Binding a nanobody to a Thermus DUF5615 protein

A binder for this site has to cover nonpolar surface while accommodating charged side chains and exposed backbone groups, which are costly to take out of water unless they find new partners. The target is a DUF5615 domain-containing protein from Thermus, and the site spans its C-terminal strand and the neighboring helices and loops.

Target sequence: MRLLLDENVERALFLGLKRRHPGLDVVRVVDVGLGGRSDAEVLEWAAREGRVLVSRDHATLSAEAARRIEEGRPMSGLILLRRGVGVGRILEDLELLLTAARPGELENAILYLPF

Starting nanobody: EVQLVESGGGLVQPGGSLTLSCAASGSSFRIYQAAWYRQAPGKKRELVAGIFNNGFTIYADSVKGRFTISRDNAKNSVYLQMNSLRAEDTAVYYCAVNDESDPEDLHWGQGTLVTVSS

Predicted structure:
């Protein structure tokens, strides 16, 4: 699984993933030149790169992702982080996903963590 | 408004099996994603298993190979098949579900007690 972390995802989550899973392919939106881009542009880039997008921005991003799926444009997956939940709990559930999901299993999925 | 009906708990011997169910009722409520949690006395509530709207599942390490989560969208229900039960599985089990129309809003069942004892 290859991840793209949106601007609003805590740096602590990124660092925790890298520390606990040093072989994990994870990048941040700000590190790949996508800072300030629209949700549609970020989703398109993530899809072209085969990356699952992780974000705390629920309303506009989930609507754009749903529109993308309805238009028949694939995406590798979207993980939305529930409000008010700390990094430690999110990391636990995300690690379960990382060990359980095979390539392509999250295609066109919009998922909410924690469960 | 949604009502969650949990059932299937009870007393069972070690090595036994139980099936828990969680049915959501309400005219417009449709389960999007669901999980089973459990809480033993004096312990924190912990995730047991989760299932997404596309059927993808995850499990806590402590239950892998013994428990199976599943869903029946026609019945708007989620199930937990528990096999090879052990004393440490004794807990109150809760379903947690969200609605397709508002997936950020998480709803919890009342809990059903599972006791694994000789």
């Amino acid at each position: 699984m290859r991840l793209l972390l949106d601007e609003n995802v805590e740096r602590a989550l990124f660092l925790g993933l890298k520390r606990r899973h040093p072989g994990l392919d994870v990048v941040r939106v700000v590190d790949v030149g996508l800072g300030g881009r629209s949700d549609a542009e970020v989703l398109e880039w993530a899809a072209r790169e085969g990356r699952v997008l992780v974000s705390r921005d629920h309303a506009t991003l989930s609507a754009e992702a749903a529109r993308r799926i309805e238009e028949g444009r694939p995406m590798s997956g979207l993980i939305l982080l529930r409000r008010g939940v700390g990094v430690g709990r999110i990391l636990e559930d995300l690690e379960l996903l990382l060990t359980a999901a095979r390539p392509g299993e999250l295609e066109n999925a919009i998922l909410y963590l924690p469960f | 408004e949604v009502q969650l009906v949990e059932s299937g708990g009870g007393l069972v011997q070690p090595g036994g099996s139980l099936t828990l169910s969680c049915a959501a009722s309400g005219s417009s409520f449709r389960i999007y994603q669901a999980a089973w949690y459990r809480q033993a006395p004096g312990k924190k509530r912990e995730l047991v298993a989760g299932i997404f709207n596309n059927g993808f599942t995850i499990y806590a390490d402590s239950v892998k190979g013994r428990f199976t989560i599943s869903r029946d969208n026609a019945k708007n229900s989620v199930y937990l098949q528990m096999n090879s039960l052990r004393a440490e599985d004794t807990a109150v089990y809760y379903c947690a579900v969200n609605d397709e129309s508002d997936p950020e809003d998480l709803h919890w069942g009342q809990g059903t007690l599972v006791t694994v004892s000789s």

Residues are numbered sequentially along each chain, not by an antibody scheme. Every structure and outcome here reflects how a prediction model sees the interface, and none was measured in a laboratory.

At the start, the binder's CDR1 loop hydrogen-bonds to the target strand at I110 and Y112. CDR2 covers the target helix around L97, and CDR3 reaches target H58 and R82. The target's last residue, F115, lies among binder A35, Y37, L47, F52, I58 and L106. Each variant is built on the running best and compared with it, and its mutations are carried forward only if it takes that place.

1. F56→D replaces a CDR2 phenylalanine that rests against target L97, A100, A101, E105 and L106. The mutation is predicted to weaken binding, so the starting design remains the running best. Of those partners, D56 keeps only E105, which carries the same negative charge. Lost nonpolar contact and repulsion between the carboxylates probably both contribute.

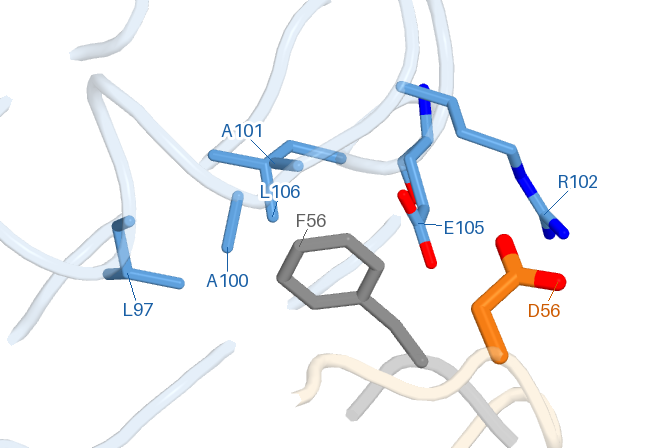
F56→D is shown with the old side chain in gray, the new one in orange, and target residues including L97, A100, A101, E105 and L106 in blue. These views use one predicted model apiece and draw its polar contacts as dashes; the text follows the consensus of the predictions, so the two can differ.

2. Q33→Y changes a CDR1 glutamine that lies against target Y112 and hydrogen-bonds to its backbone. Predicted affinity decreases sharply, and Q33 stays. The tyrosine only grazes target F115, and the binder shifts, losing the bond from its Y37 to the F115 backbone and bringing its E104 near the similarly charged target D57. A bulky ring seems unable to reproduce glutamine's fit against the strand.

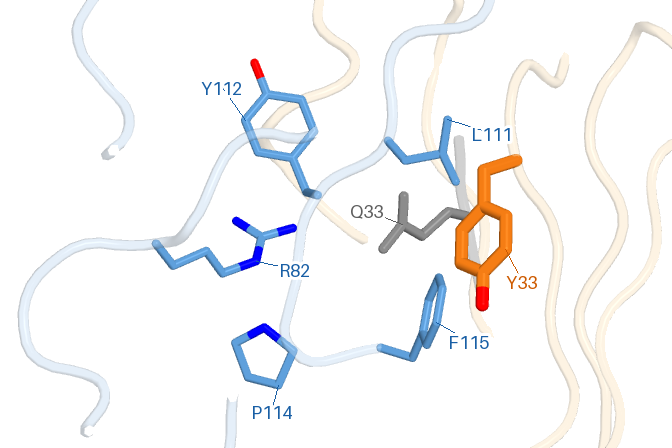
Q33→Y is shown with target R82, L111, Y112, P114 and F115.

3. Y32→I + F52→W alters both CDR1 and CDR2. Binder Y32 hydrogen-bonds to the backbone of target I110 and touches I110 and Y112, while binder F52 meets target L97, L111 and F115. The variant underperforms in silico and is set aside. I32 retains only the Y112 contact, having no hydroxyl to offer the strand, and W52 loses L97. Either loss could matter, and this pairing cannot separate them.

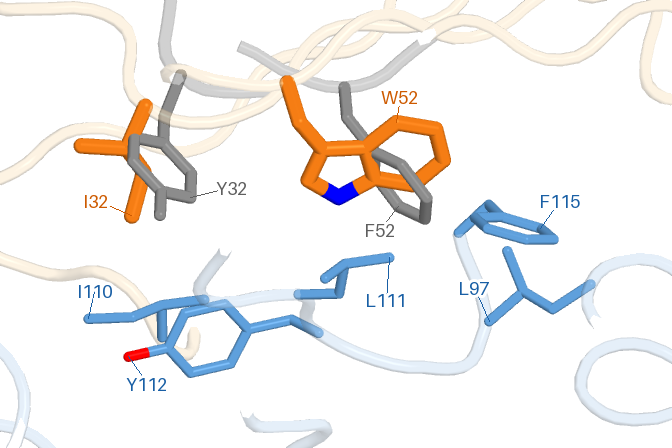
Y32→I + F52→W appears beside target L97, I110, L111, Y112 and F115.

4. E104→F replaces a CDR3 glutamate that hydrogen-bonds to target H58, touches H58 and Y112, and bonds through its own backbone to target R82. Predicted affinity increases, making this the running best. F104 keeps the backbone bond and lies against target L80, L81, R82 and Y112. The gain could reflect the new packing, but it may simply come from removing a carboxylate from a partly enclosed spot near target D57.

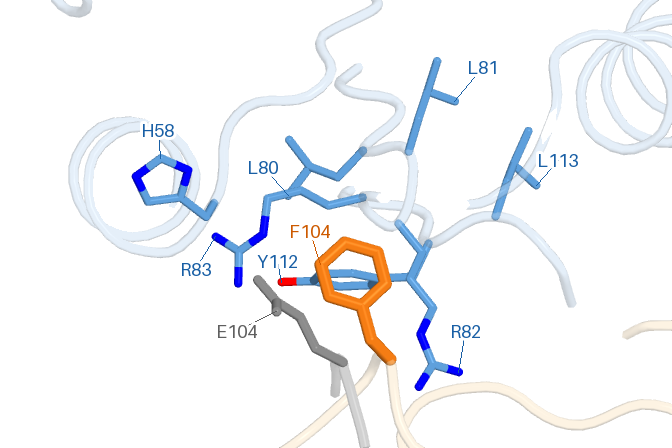
E104→F is drawn among target residues including H58, L80, L81, R82 and Y112.

5. F104→T removes the ring that now contacts target L80, L81, R82 and Y112. Predicted affinity is essentially unchanged, and F104 is retained. T104 touches target H58 and preserves the backbone bond to R82. Since a small polar residue does about as well as the ring, the earlier gain probably owes more to losing glutamate than to adding phenylalanine.

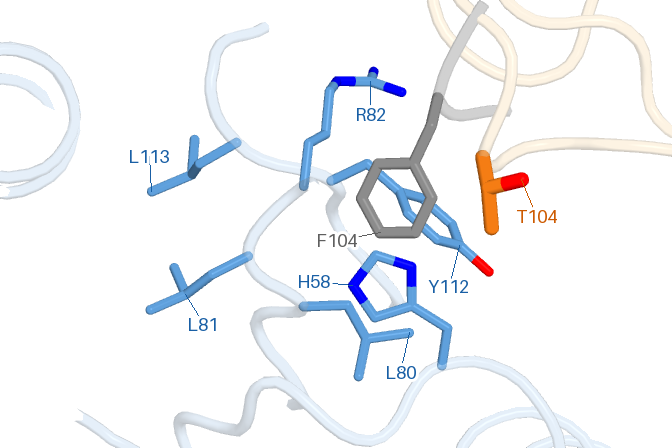
F104→T is shown with target H58, L80, L81, R82, Y112 and L113.

6. F52→W, now on its own, enlarges the CDR2 ring that sits against target L97, L111 and F115. It is predicted to weaken binding and is not kept. W52 reaches the same partners, but nearby binder N54 loses its contact with target A109 and its bond to the backbone of target E105. The larger ring may displace the rest of the loop. This mutation could also account for the result of variant 3, leaving the effect of Y32→I unresolved.

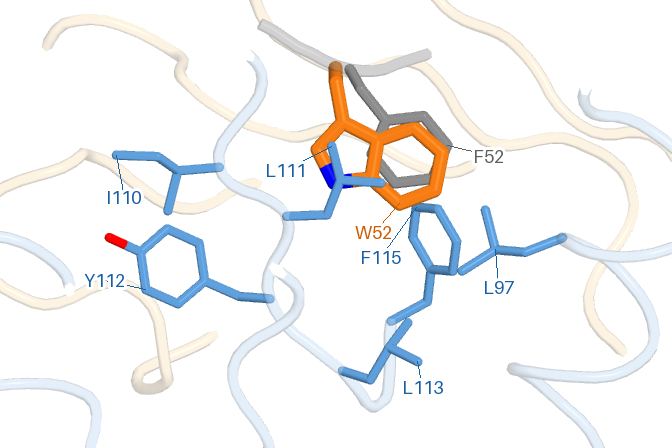
F52→W appears with target residues including L97, L111, L113 and F115.

7. N98→E puts an acid at a CDR3 position where asparagine only brushes target Y112. The variant underperforms by a wide margin in silico, so N98 stays. E98 forms a salt bridge with target R82 and leans on Y112. Elsewhere, binder Y32 loses its bond to target I110, and binder F52 and I58 lose target L97 and A100, respectively. Accommodating glutamate here appears to cost more across the interface than the salt bridge returns.

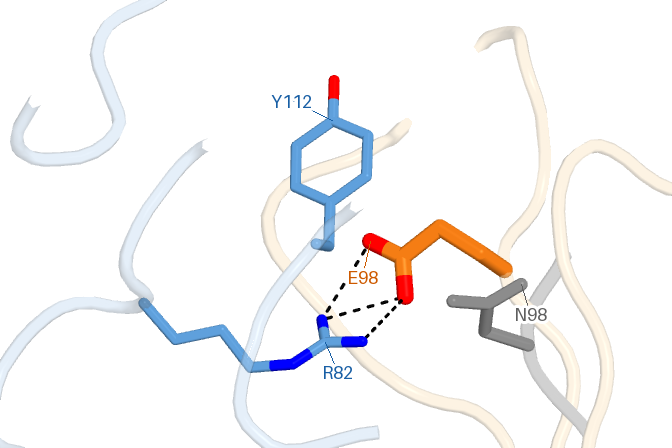
N98→E is drawn with target R82 and Y112.

8. Q33→I + N98→Y changes the glutamine that bonds to the backbone of target Y112 and the asparagine that lightly touches the same residue. Predicted affinity decreases steeply, and neither mutation is kept. The binder can no longer be placed reliably on the target, so there are no new contacts to interpret. Isoleucine's side chain cannot hydrogen-bond, and tyrosine may crowd the area, but their separate effects are unknown.

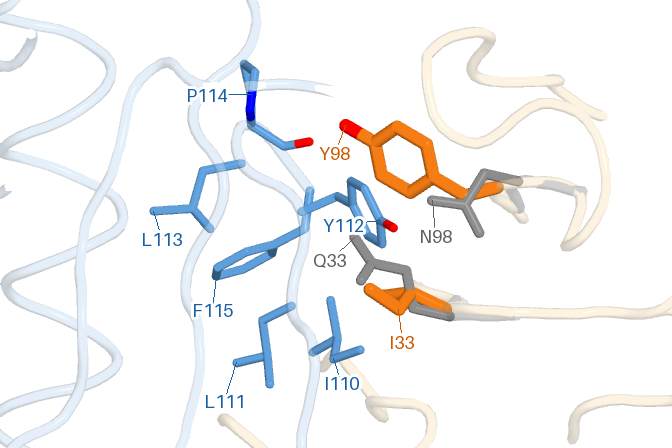
Q33→I + N98→Y is laid onto the earlier design's pose, beside target I110 through F115.

9. I58→E + F104→Y changes a CDR2 isoleucine touching target A100 and F115, along with the CDR3 ring touching target L80, L81, R82 and Y112. The pair is predicted to weaken binding greatly and is discarded. E58 keeps only F115, while Y104 moves to target D57, A59 and R83 and bonds to the A59 backbone. Binder Y32 again loses its strand bond. A charge on the nonpolar patch is a plausible cause, although neither mutation is tested alone.

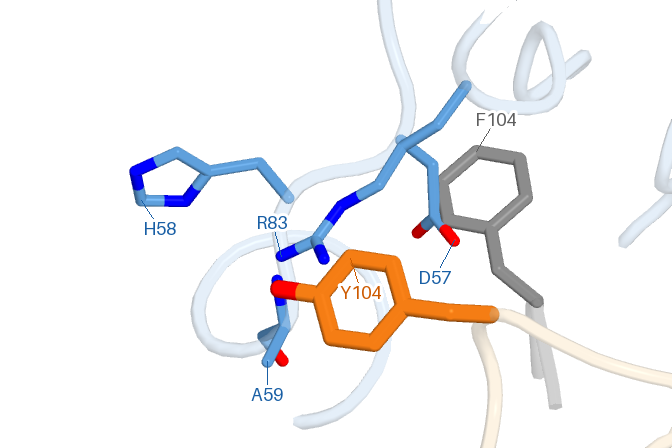
F104→Y is shown near target D57, H58, A59 and R83, with the old binder laid onto the new pose.

10. I58→V + N98→E shortens the side chain against target A100 and F115 and replaces the asparagine at the edge of target Y112. In silico, the variant badly underperforms the running best, which stands. V58 touches only F115, E98 again pairs with target R82, and binder F104 loses its packing against target L80, L81 and R82. N98→E alone produces a large drop, so little can be concluded about valine.

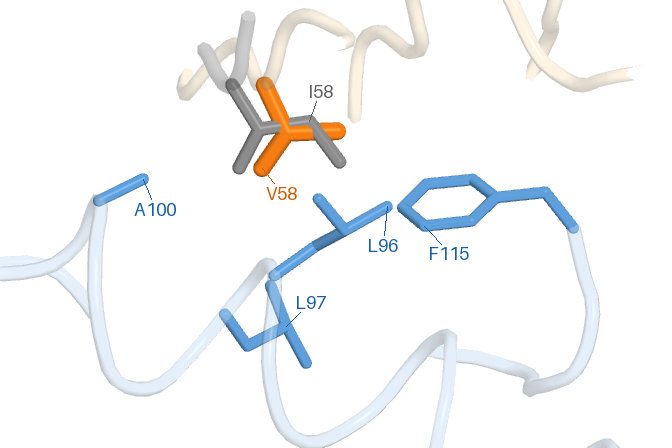
I58→V is drawn with target L96, L97, A100 and F115.

11. N54→W replaces a CDR2 asparagine that touches target A109 and hydrogen-bonds to the backbone of target E105. The mutation is predicted to strengthen binding and joins F104 in the running best. W54 keeps that backbone bond, adds a bond to the E105 side chain, and spreads over target L106, A109 and L111. Tryptophan probably suits this boundary between polar and nonpolar surface because it combines a hydrogen-bond donor with a broad hydrophobic face.

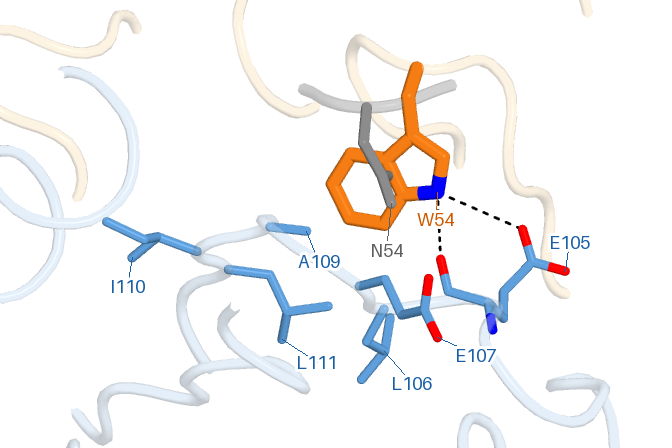
N54→W appears among target residues including E105, L106, A109 and L111.

12. F104→G deletes a side chain that, in the current running best, contacts target D57, L80, L81, R82 and Y112. The variant performs about equally in silico, and F104 stays. G104 bonds to R82 through its backbone, as does neighboring binder P103, while contacts elsewhere are both gained and lost. This part of CDR3 seems to depend more on its main chain than on the ring.

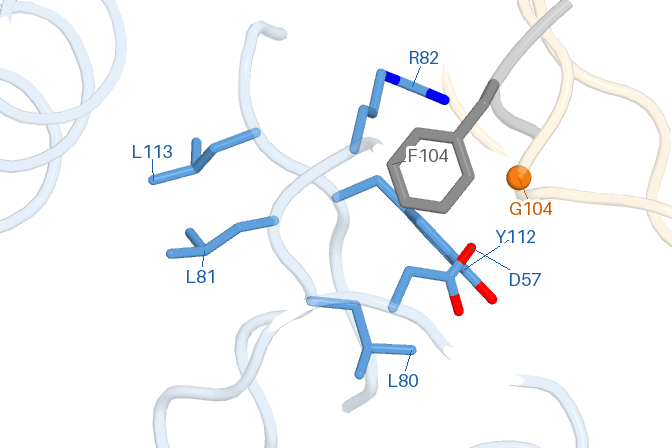
F104→G is shown with target D57, L80, L81, R82, Y112 and L113.

13. Q33→E + N98→S replaces the glutamine bonded to the backbone of target Y112 and an asparagine that now has no consistent target contact. Predicted affinity increases, and both mutations enter the running best. E33 preserves the strand bond, forms a salt bridge with target R82, and contacts target L111, Y112 and F115. S98 just reaches R82. Glutamate plausibly adds a complementary charge while keeping glutamine's shape, and serine may leave it room, but the credit belongs to the pair.

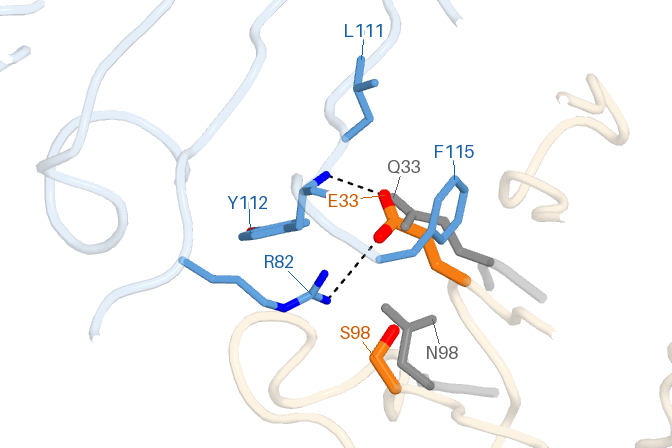
Q33→E + N98→S is drawn with target R82, L111, Y112 and F115.

14. W54→N restores asparagine where tryptophan bonds to target E105 and covers target L106, A109 and L111. The reversal underperforms in silico, so W54 remains. N54 makes only glancing contact with E105 and A109, and binder E33 and F52 lose target L111 and L97, respectively. Together with variant 11, this suggests that the indole's reach is useful in both backgrounds.

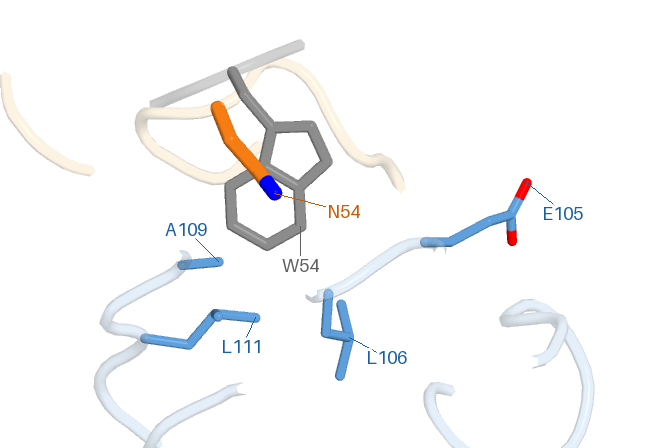
W54→N appears beside target E105, L106, A109 and L111.

15. A34→R + F104→I changes a CDR1 alanine that scarcely meets target F115 and the ring now lying against target H58, L81, R82, R83 and Y112. A large decrease in predicted affinity follows, and both mutations are dropped. R34 finds no stable target partner, and I104 touches only R82 and Y112. Binder E33 loses both its salt bridge and its strand bond. Given the tolerance seen at position 104, arginine disturbing its neighbor is the likelier explanation, though no variant isolates it.

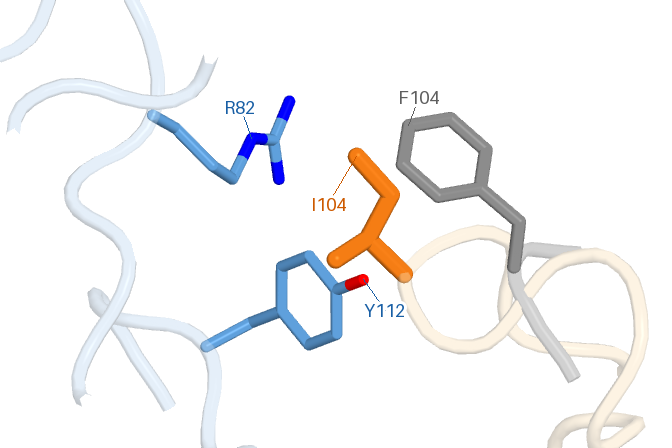
F104→I is shown with target R82 and Y112, with the old binder laid onto the new pose.

16. E33→D shortens the acid that pairs with target R82, bonds to the backbone of target Y112, and touches target L111, Y112 and F115. The mutation is predicted to weaken binding severely, and E33 is retained. D33 only skims Y112. Binder Y32 also loses its strand bond, and binder A35 and Y37 no longer pack against F115. The charge is the same, so the missing methylene group probably leaves the carboxylate short of its partners.

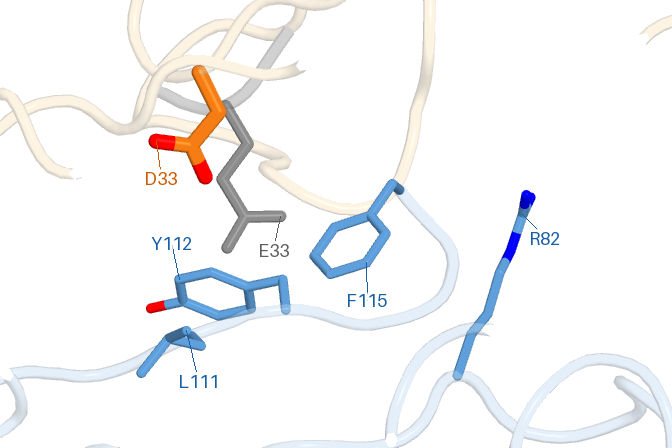
E33→D is drawn with target R82, L111, Y112 and F115.

17. F104→N puts a small amide in place of the ring that contacts target H58, L81, R82, R83 and Y112. Predicted affinity holds about level, leaving the running best unchanged. N104 keeps the backbone bond to R82, touches H58 and R83, and hydrogen-bonds to H58 and the R83 backbone. Quite different contacts again give a similar result, suggesting that this position accepts a range of uncharged residues.

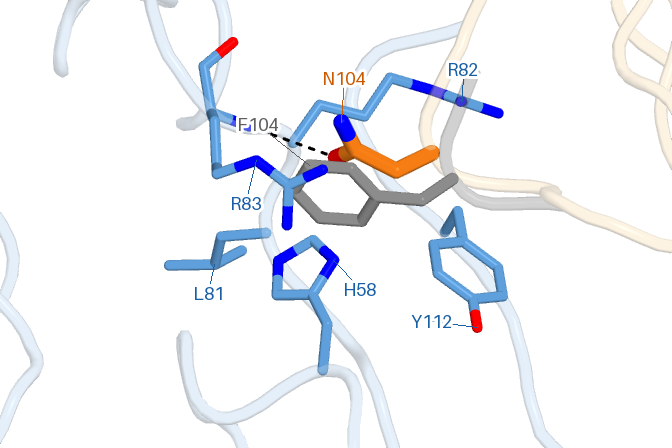
F104→N appears with target H58, L81, R82, R83 and Y112.

The best design overall is variant 13, which carries Q33→E + N54→W + N98→S + E104→F and far outperforms the starting design in silico. Its interface is predicted with confidence.

Final nanobody: EVQLVESGGGLVQPGGSLTLSCAASGSSFRIYEAAWYRQAPGKKRELVAGIFNWGFTIYADSVKGRFTISRDNAKNSVYLQMNSLRAEDTAVYYCAVSDESDPFDLHWGQGTLVTVSS

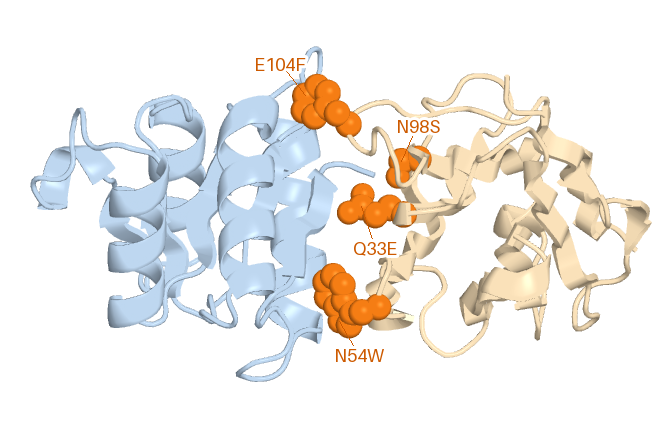
The whole final complex is shown with the target in pale blue, the binder in pale orange, and the side chains that differ from the start as orange spheres.

The predictions favor a binder that hydrogen-bonds to the target's C-terminal strand and covers the nonpolar surface beside it. Along the strand, binder Y32 bonds to target I110, and binder position 33 needs a polar side chain with the reach of glutamine or glutamate to meet the backbone of target Y112. The best modelled combination is E33, which also pairs with target R82, together with the small S98. Binder A35, Y37, L47 and L106 help enclose target F115, although no variant tests them.

In CDR2, the predictions favor phenylalanine at 52 and 56 over target L97, with isoleucine retained at 58. At 54 they favor tryptophan, which bonds to target E105 while covering the adjacent leucines. Binder position 104 is more permissive: its backbone usually bonds to target R82, and phenylalanine, threonine, glycine and asparagine fare similarly.

The binder substitutions to avoid, by these predictions, are aspartate or tyrosine at 33, tryptophan at 52, aspartate at 56, and glutamate at 98 or 104. Arginine at 34 and glutamate at 58 are suspect, but appear only in pairs. On this target, a new salt bridge or a larger ring seems to help only when the strand hydrogen bonds and most of the surrounding packing survive.